Researcher: Which surface does this nanobody cover on its target, a C1q domain-containing protein from Bacillus inaquosorum?

Target sequence: MAANAASGVLFQNEQFDLANEYNPDTSTFSPRTAGVYSLNAAVEFQANANVDFNLEVVFLVNQDVVGGNNETQAGNLPAVVAITEILQLNAKDTVTVAMRSTAAGTIQETTRTRFAAARVPSLTS

Starting nanobody: DVQLQESGGGSVQAGGSLTLSCTASGLNANNTYLGWYRQAPGKERELIATINVRGGTFYKDSVQGRFIITRDNTGDNTKSTVTLQMNRLKPEDTAVYYCNTFDLATQEETWGQGTRVTVSS

Structure prediction before any mutation:
């Protein structure tokens, strides 16, 4: 990806999807049931050049930024930025992951680039 | 559409300070990454500083410690002002400086018209 570009992060290799809540073609998680969800993602990124860069990774919930993390990485070693959130979601909300890097490079499709979501059981009256 | 108004450029002697300001409107400030770039004559445009939606900053090495980027969101998050405080200016800082906005959700990018900064020796 080009320097200073944002990108939707694609997680196209599913490990499991028991409730069919994840669309790998669009890399979108959409819960079928309202509830409290634990959202986890990580992005591994390799800059093309040996330059310092900042990598920011965020969740997009219904196209709004929710949470996020960033790291400044020296050199051209891969960076891994991980993010987690516990959020109340409604059925049919959309969750995607976006990133931005100040340096040109590529998202590495390793086990360190991943997304997971799980509903947290809730005891309510 | 995002609209940008830049100000604060001009001429200054080496060692001096200038503050650039850019007011962006028509945006979603909660999704928008803000930055300053510059382009010296005969050079490519280069990233100088960025500030994310939560205030996290990144600086090019050559300006680290001399330049400070800040942001202020207003207008129910439809407006942002991004500021570049430039201290201890050097002749090599002479360039046209551009404000940049980037919406992380829509991938929409907008550039300012540019503000000239001239640093004399």
């Amino acid at each position: 990806m080009a320097a200073n570009a944002a990108s939707g992060v694609l997680f196209q290799n599913e490990q499991f999807d028991l409730a069919n809540e994840y669309n790998p073609d669009t890399s979108t998680f959409s819960p079928r049931t309202a509830g409290v969800y634990s959202l986890n993602a990580a992005v591994e990124f390799q800059a093309n050049a040996n330059v310092d860069f900042n990598l920011e990774v965020v969740f997009l919930v219904n196209q709004d930024v929710v949470g996020g993390n960033n790291e400044t990485q020296a050199g051209n070693l891969p960076a891994v930025v991980a993010i987690t959130e516990i959020l109340q979601l409604n059925a049919k909300d959309t969750v995607t992951v976006a990133m931005r890097s100040t340096a040109a490079g590529t998202i590495q499709e390793t086990t360190r680039t991943r997304f997971a979501a799980a509903r947290v059981p809730s005891l309510t009256s | 559409d995002v609209q940008l108004q830049e100000s604060g450029g001009g001429s200054v002697q080496a060692g001096g300070s200038l503050t650039l300001s850019c007011t962006a409107s028509g945006l979603n400030a909660n999704n928008t990454y803000l930055g300053w770039y510059r382009q010296a004559p005969g050079k490519e445009r280069e990233l100088i500083a960025t500030i994310n939606v939560r205030g996290g900053t990144f600086y090019k090495d050559s300006v680290q410690g001399r330049f400070i980027i800040t942001r202020d969101n207003t207008g129910d998050n439809t407006k942002s002002t991004v500021t570049l405080q430039m201290n201890r200016l050097k002749p090599e800082d002479t360039a046209v400086y551009y404000c940049n906005t980037f919406d992380l959700a829509t991938q929409e990018e907008t550039w300012g018209q540019g503000t000239r900064v001239t640093v004399s020796s």

Modeller: It covers a face of beta strands and nearby loops, where the target's hydrophobic V58, L60 and V65 lie alongside its charged E56 and R100. Numbering is sequential along each chain, without an antibody scheme. All structures and outcomes here are computed predictions, plausible but untested by experiment.

Researcher: What does L104A in CDR3 do?

Modeller: Computed binding goes down. Leucine rests against the target's V58, V65 and R100, whereas alanine only grazes its L60, V65 and A98. A methyl group probably leaves this patch underfilled. The starting design remains the parent, the best so far, on which each variant is built.

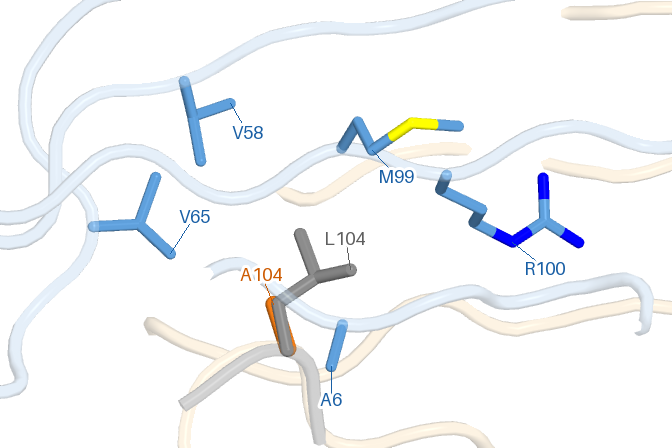
L104A near target V58, V65 and R100, with the old side chain gray, the new one orange and target residues blue. Here and below, any dashes link polar atoms that lie close in one sampled model; some don't hold up in repeat predictions, and the text doesn't count them.

Researcher: And G56S+F102I?

Modeller: The modelled interface improves, and this becomes the parent. In CDR2, serine brushes target N70, where glycine has no lasting contact. In CDR3, isoleucine keeps target A6 but trades R100 for N4. Target R100 also loses binder L104 and gains a hydrogen bond from binder Y33. Removing the ring may let neighbours settle differently, but neither mutation can be credited alone.

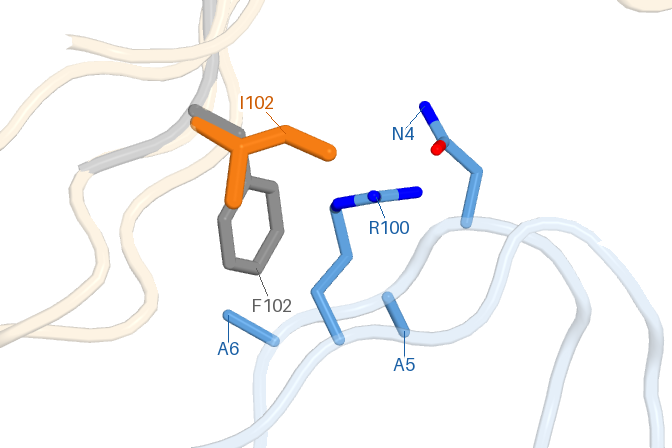
F102I beside target N4, A6 and R100.

Researcher: How about Y33F+F58L?

Modeller: Predicted affinity decreases, so the parent stays. In CDR1, F33 still lies against target R100 but lacks the hydroxyl that hydrogen-bonds to it. In CDR2, F58 spans target D52, F53, N54, T72 and T102, while leucine retains only N54. Either loss could matter.

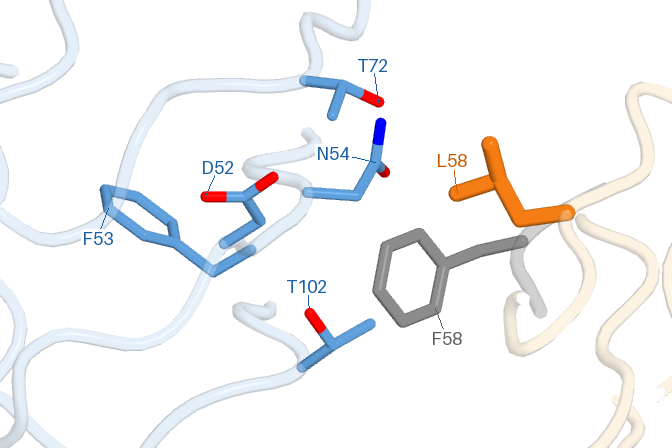
F58L among target D52, F53, N54, T72 and T102.

Researcher: What about F58M alone?

Modeller: The modelled interface deteriorates, and the mutation is dropped. Methionine reaches target F53, N54 and T102 but gives up D52 and T72. A broad, rigid ring seems to cover this surface better than a flexible chain.

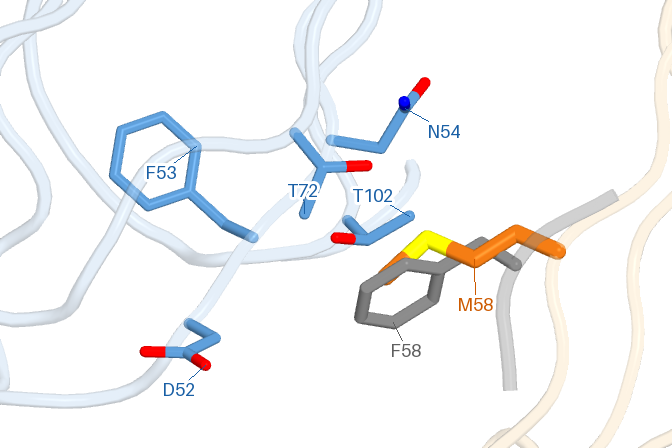
F58M among target D52, F53, N54, T72 and T102.

Researcher: What happens with N31R+Q107E?

Modeller: Computed binding is essentially unchanged, so the parent stands. In CDR1, N31 hydrogen-bonds to the target backbone at Q63 and V65, while arginine engages only Q63. In CDR3, glutamate keeps glutamine's contacts with target A6 and S7 and adds a hydrogen bond to the G8 backbone. Gains and losses may cancel.

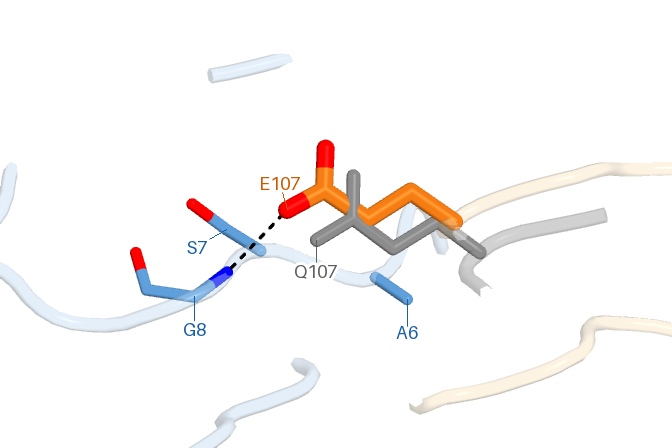
Q107E alongside target A6, S7 and G8.

Researcher: And L104K?

Modeller: Predicted affinity decreases sharply, and the parent is kept. The variant cannot be placed reliably on the target, so its contacts are unknown. Putting a charge where leucine meets target V58 and V65 would plausibly be costly.

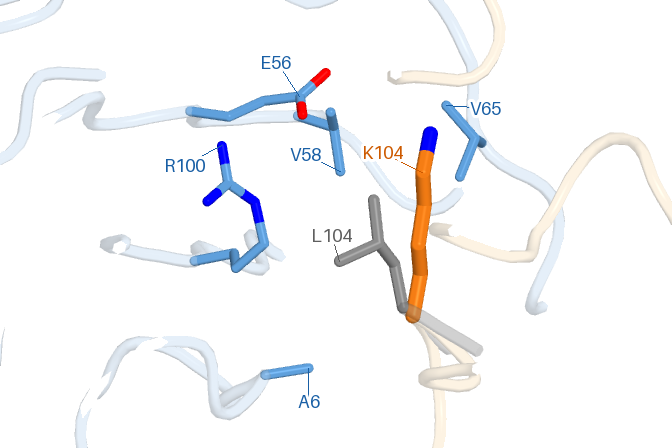
L104K laid onto the parent's pose, near target V58, V65 and R100.

Researcher: What comes of N30L+D103K?

Modeller: Computed binding goes down steeply, and neither is retained. In CDR1, N30 only skims target V65; leucine forms a backbone hydrogen bond with it and meets target D64. However, binder N31 loses V65, and binder Y33 switches its hydrogen bond from target R100 to E56. In CDR3, lysine loses aspartate's faint contact with target A6. These shifts hardly explain so large a drop; the charge reversal may disturb CDR3 itself.

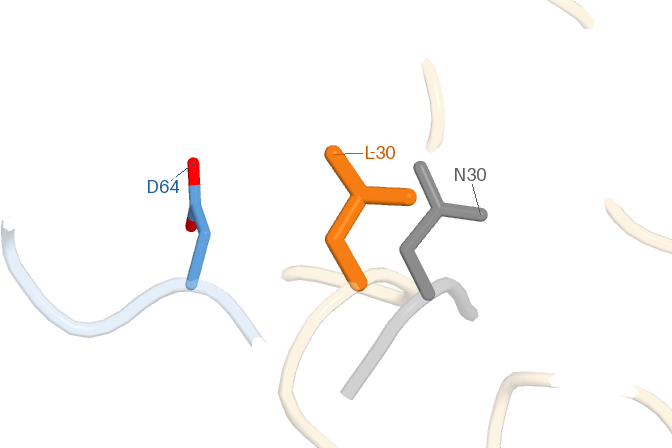
N30L next to target D64.

Researcher: How does S56L+F58K fare?

Modeller: The modelled interface deteriorates badly, leaving the parent in place. Leucine, like serine, only grazes target N70. Lysine keeps target N54 and hydrogen-bonds to T72, but loses D52, F53 and T102. Losing the ring is the likelier cause, given F58M, though leucine may contribute.

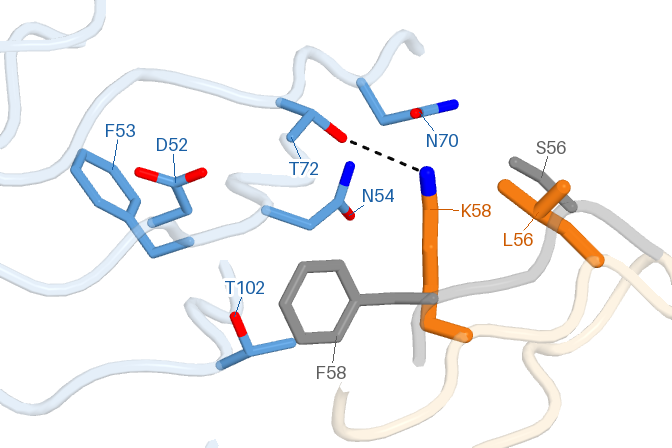
S56L+F58K with target F53, N54, N70, T72 and T102.

Researcher: And N31D+Q107R?

Modeller: There is a large decrease in predicted affinity, so both are discarded. No dependable bound arrangement emerges to explain it. Aspartate cannot donate hydrogen bonds to the target backbone as asparagine can, and it may repel target D64. Arginine may also fit poorly against target A6 and S7.

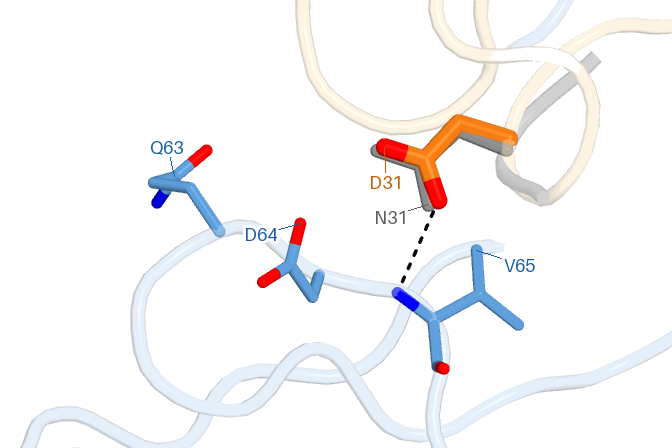
N31D near target Q63, D64 and V65.

Researcher: What does R54Y+Q107E do?

Modeller: Computed binding goes up, making this the parent. In CDR2, tyrosine preserves arginine's hydrogen bond to the target's G67 backbone and also lies against that glycine, whose lack of a side chain leaves room for a ring. Binder E107 again bonds to the target's G8 backbone. Either could help, and their effects aren't separated.

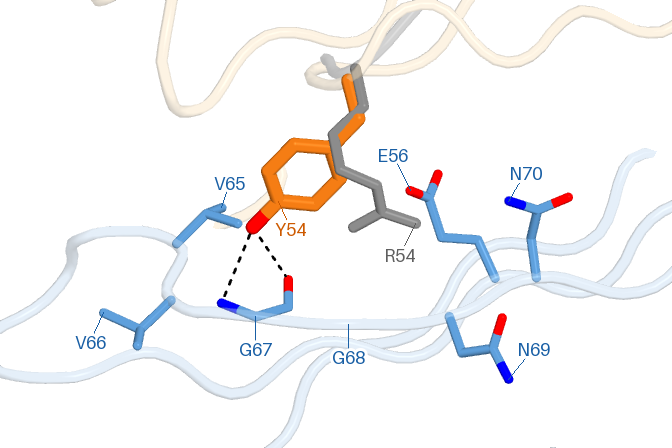
R54Y beside the target stretch from V65 to N70.

Researcher: What about Y33D?

Modeller: Predicted affinity increases, and the mutation joins the parent. Tyrosine's hydrogen bond to target R100 gives way to a salt bridge, which apparently outweighs having the target's negative E56 nearby. The smaller side chain may also let CDR2 settle closer: binder Y54 now reaches target G68, and binder S56 hydrogen-bonds to target N70.

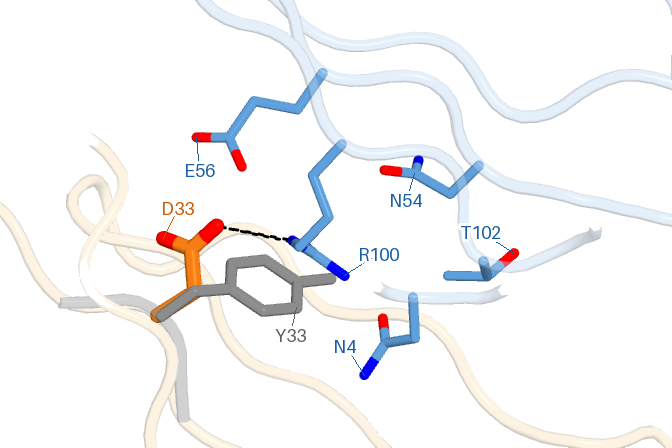
Y33D with target N54, E56 and R100.

Researcher: And I102M+L104W?

Modeller: This time computed binding goes down, and the parent stays. Methionine trades target N4 for R100. Tryptophan keeps target V58 and V65 and spreads onto A6, E56, A98, M99 and R100. Meanwhile binder D33, L47 and A105 lose packing against target R100, N4 and L60, respectively. The bulk may displace neighbours, so touching more need not mean fitting better.

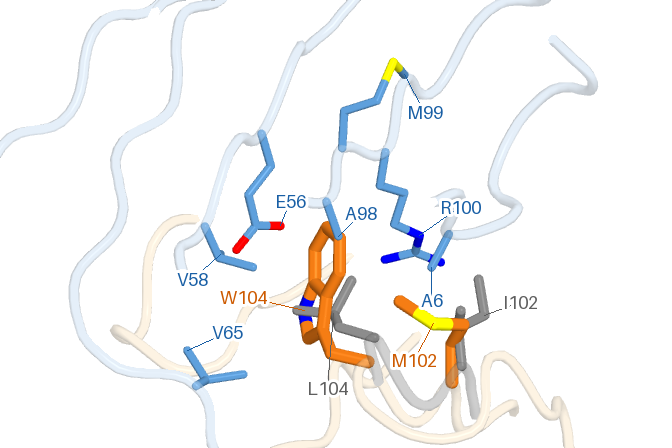
I102M+L104W amid target A6, V58, V65, A98 and R100.

Researcher: What happens with F58Y+E107Q?

Modeller: Predicted affinity holds about level, and the parent is unchanged. Tyrosine keeps target F53, N54 and T102 and hydrogen-bonds to the D52 backbone, but loses T72. Glutamine gives up the bond to target G8. Another aromatic ring appears tolerable, though the mutations could offset each other.

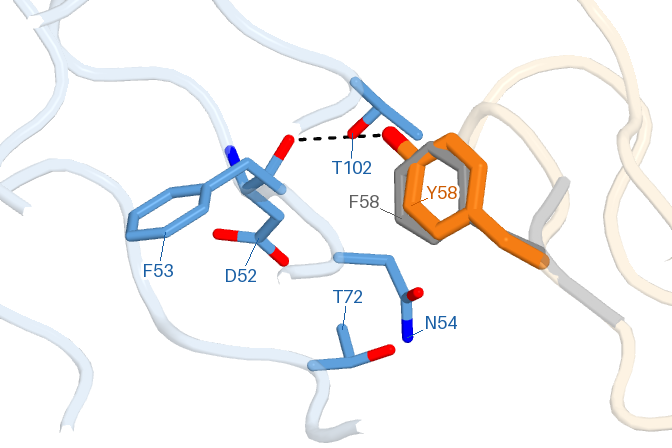
F58Y among target D52, F53, N54, T72 and T102.

Researcher: How about N52R in CDR2?

Modeller: Computed binding stays much the same, so it isn't carried forward. Asparagine hydrogen-bonds to target E56; arginine forms a salt bridge there, bonds to target N54 and touches N70. Contacts shift in CDR1 too, where N30 gains a backbone bond to target V65 and N31 loses its own. The cost of ordering and desolvating arginine may absorb the gain.

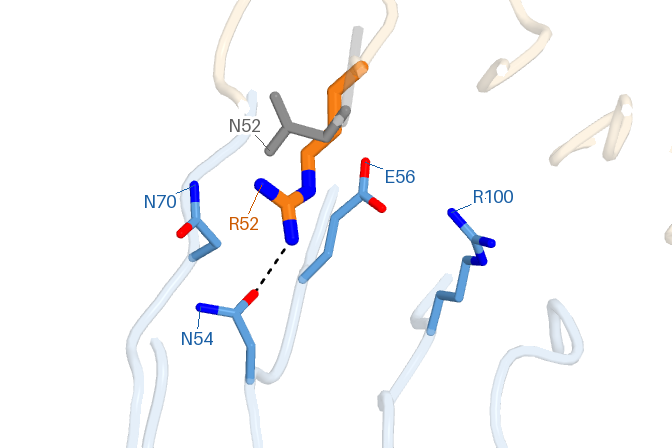
N52R near target N54, E56, N70 and R100.

Researcher: And D33Y+S56G?

Modeller: The modelled interface deteriorates, so the parent stands. The salt bridge to target R100 reverts to a hydrogen bond, glycine loses target N70, and binder Y54 leaves target G68. This agrees with Y33D alone, while serine's own contribution remains uncertain.

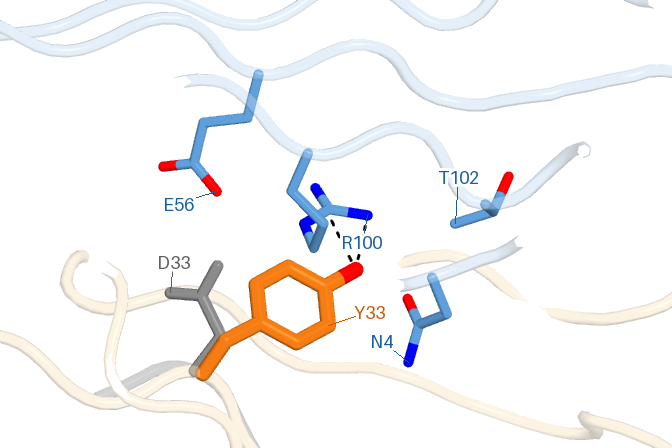
D33Y with target N4, E56, R100 and T102.

Researcher: Which design is best overall?

Modeller: The one carrying Y33D+R54Y+G56S+F102I+Q107E. Its computed binding is far above the starting design's, and its interface is predicted with confidence.

Final sequence: DVQLQESGGGSVQAGGSLTLSCTASGLNANNTDLGWYRQAPGKERELIATINVYGSTFYKDSVQGRFIITRDNTGDNTKSTVTLQMNRLKPEDTAVYYCNTIDLATEEETWGQGTRVTVSS

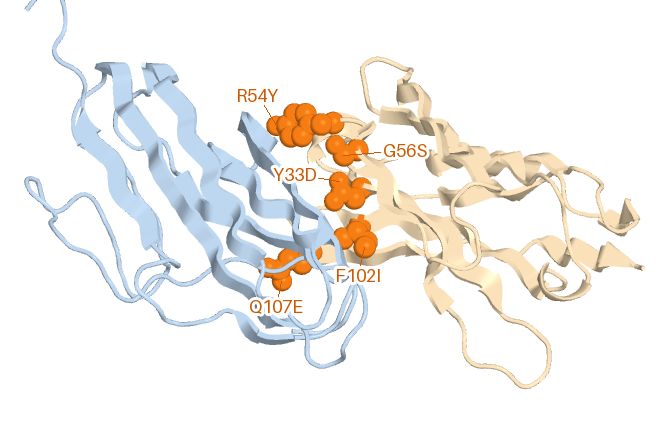
The final complex, with the target pale blue, the binder pale orange and side chains that differ from the start as orange spheres.

Researcher: So what does this target want from a binder?

Modeller: Single mutations give the clearest guidance. The predictions favor aspartate at binder position 33 facing target R100, an aromatic ring at 58 over target F53, N54 and T102, and a medium-sized hydrophobic residue, leucine, at 104 against target V58 and V65. Binder Y54, S56, I102 and E107 are supported only in pairs, while N31 and N52 supply hydrogen bonds to the target's backbone and its E56, respectively.

The predictions disfavor alanine or lysine at binder position 104 and methionine at 58. With less certainty, since other mutations come along, they also argue against leucine or lysine at 58, tryptophan at 104, aspartate at 31 and a charge reversal at 103.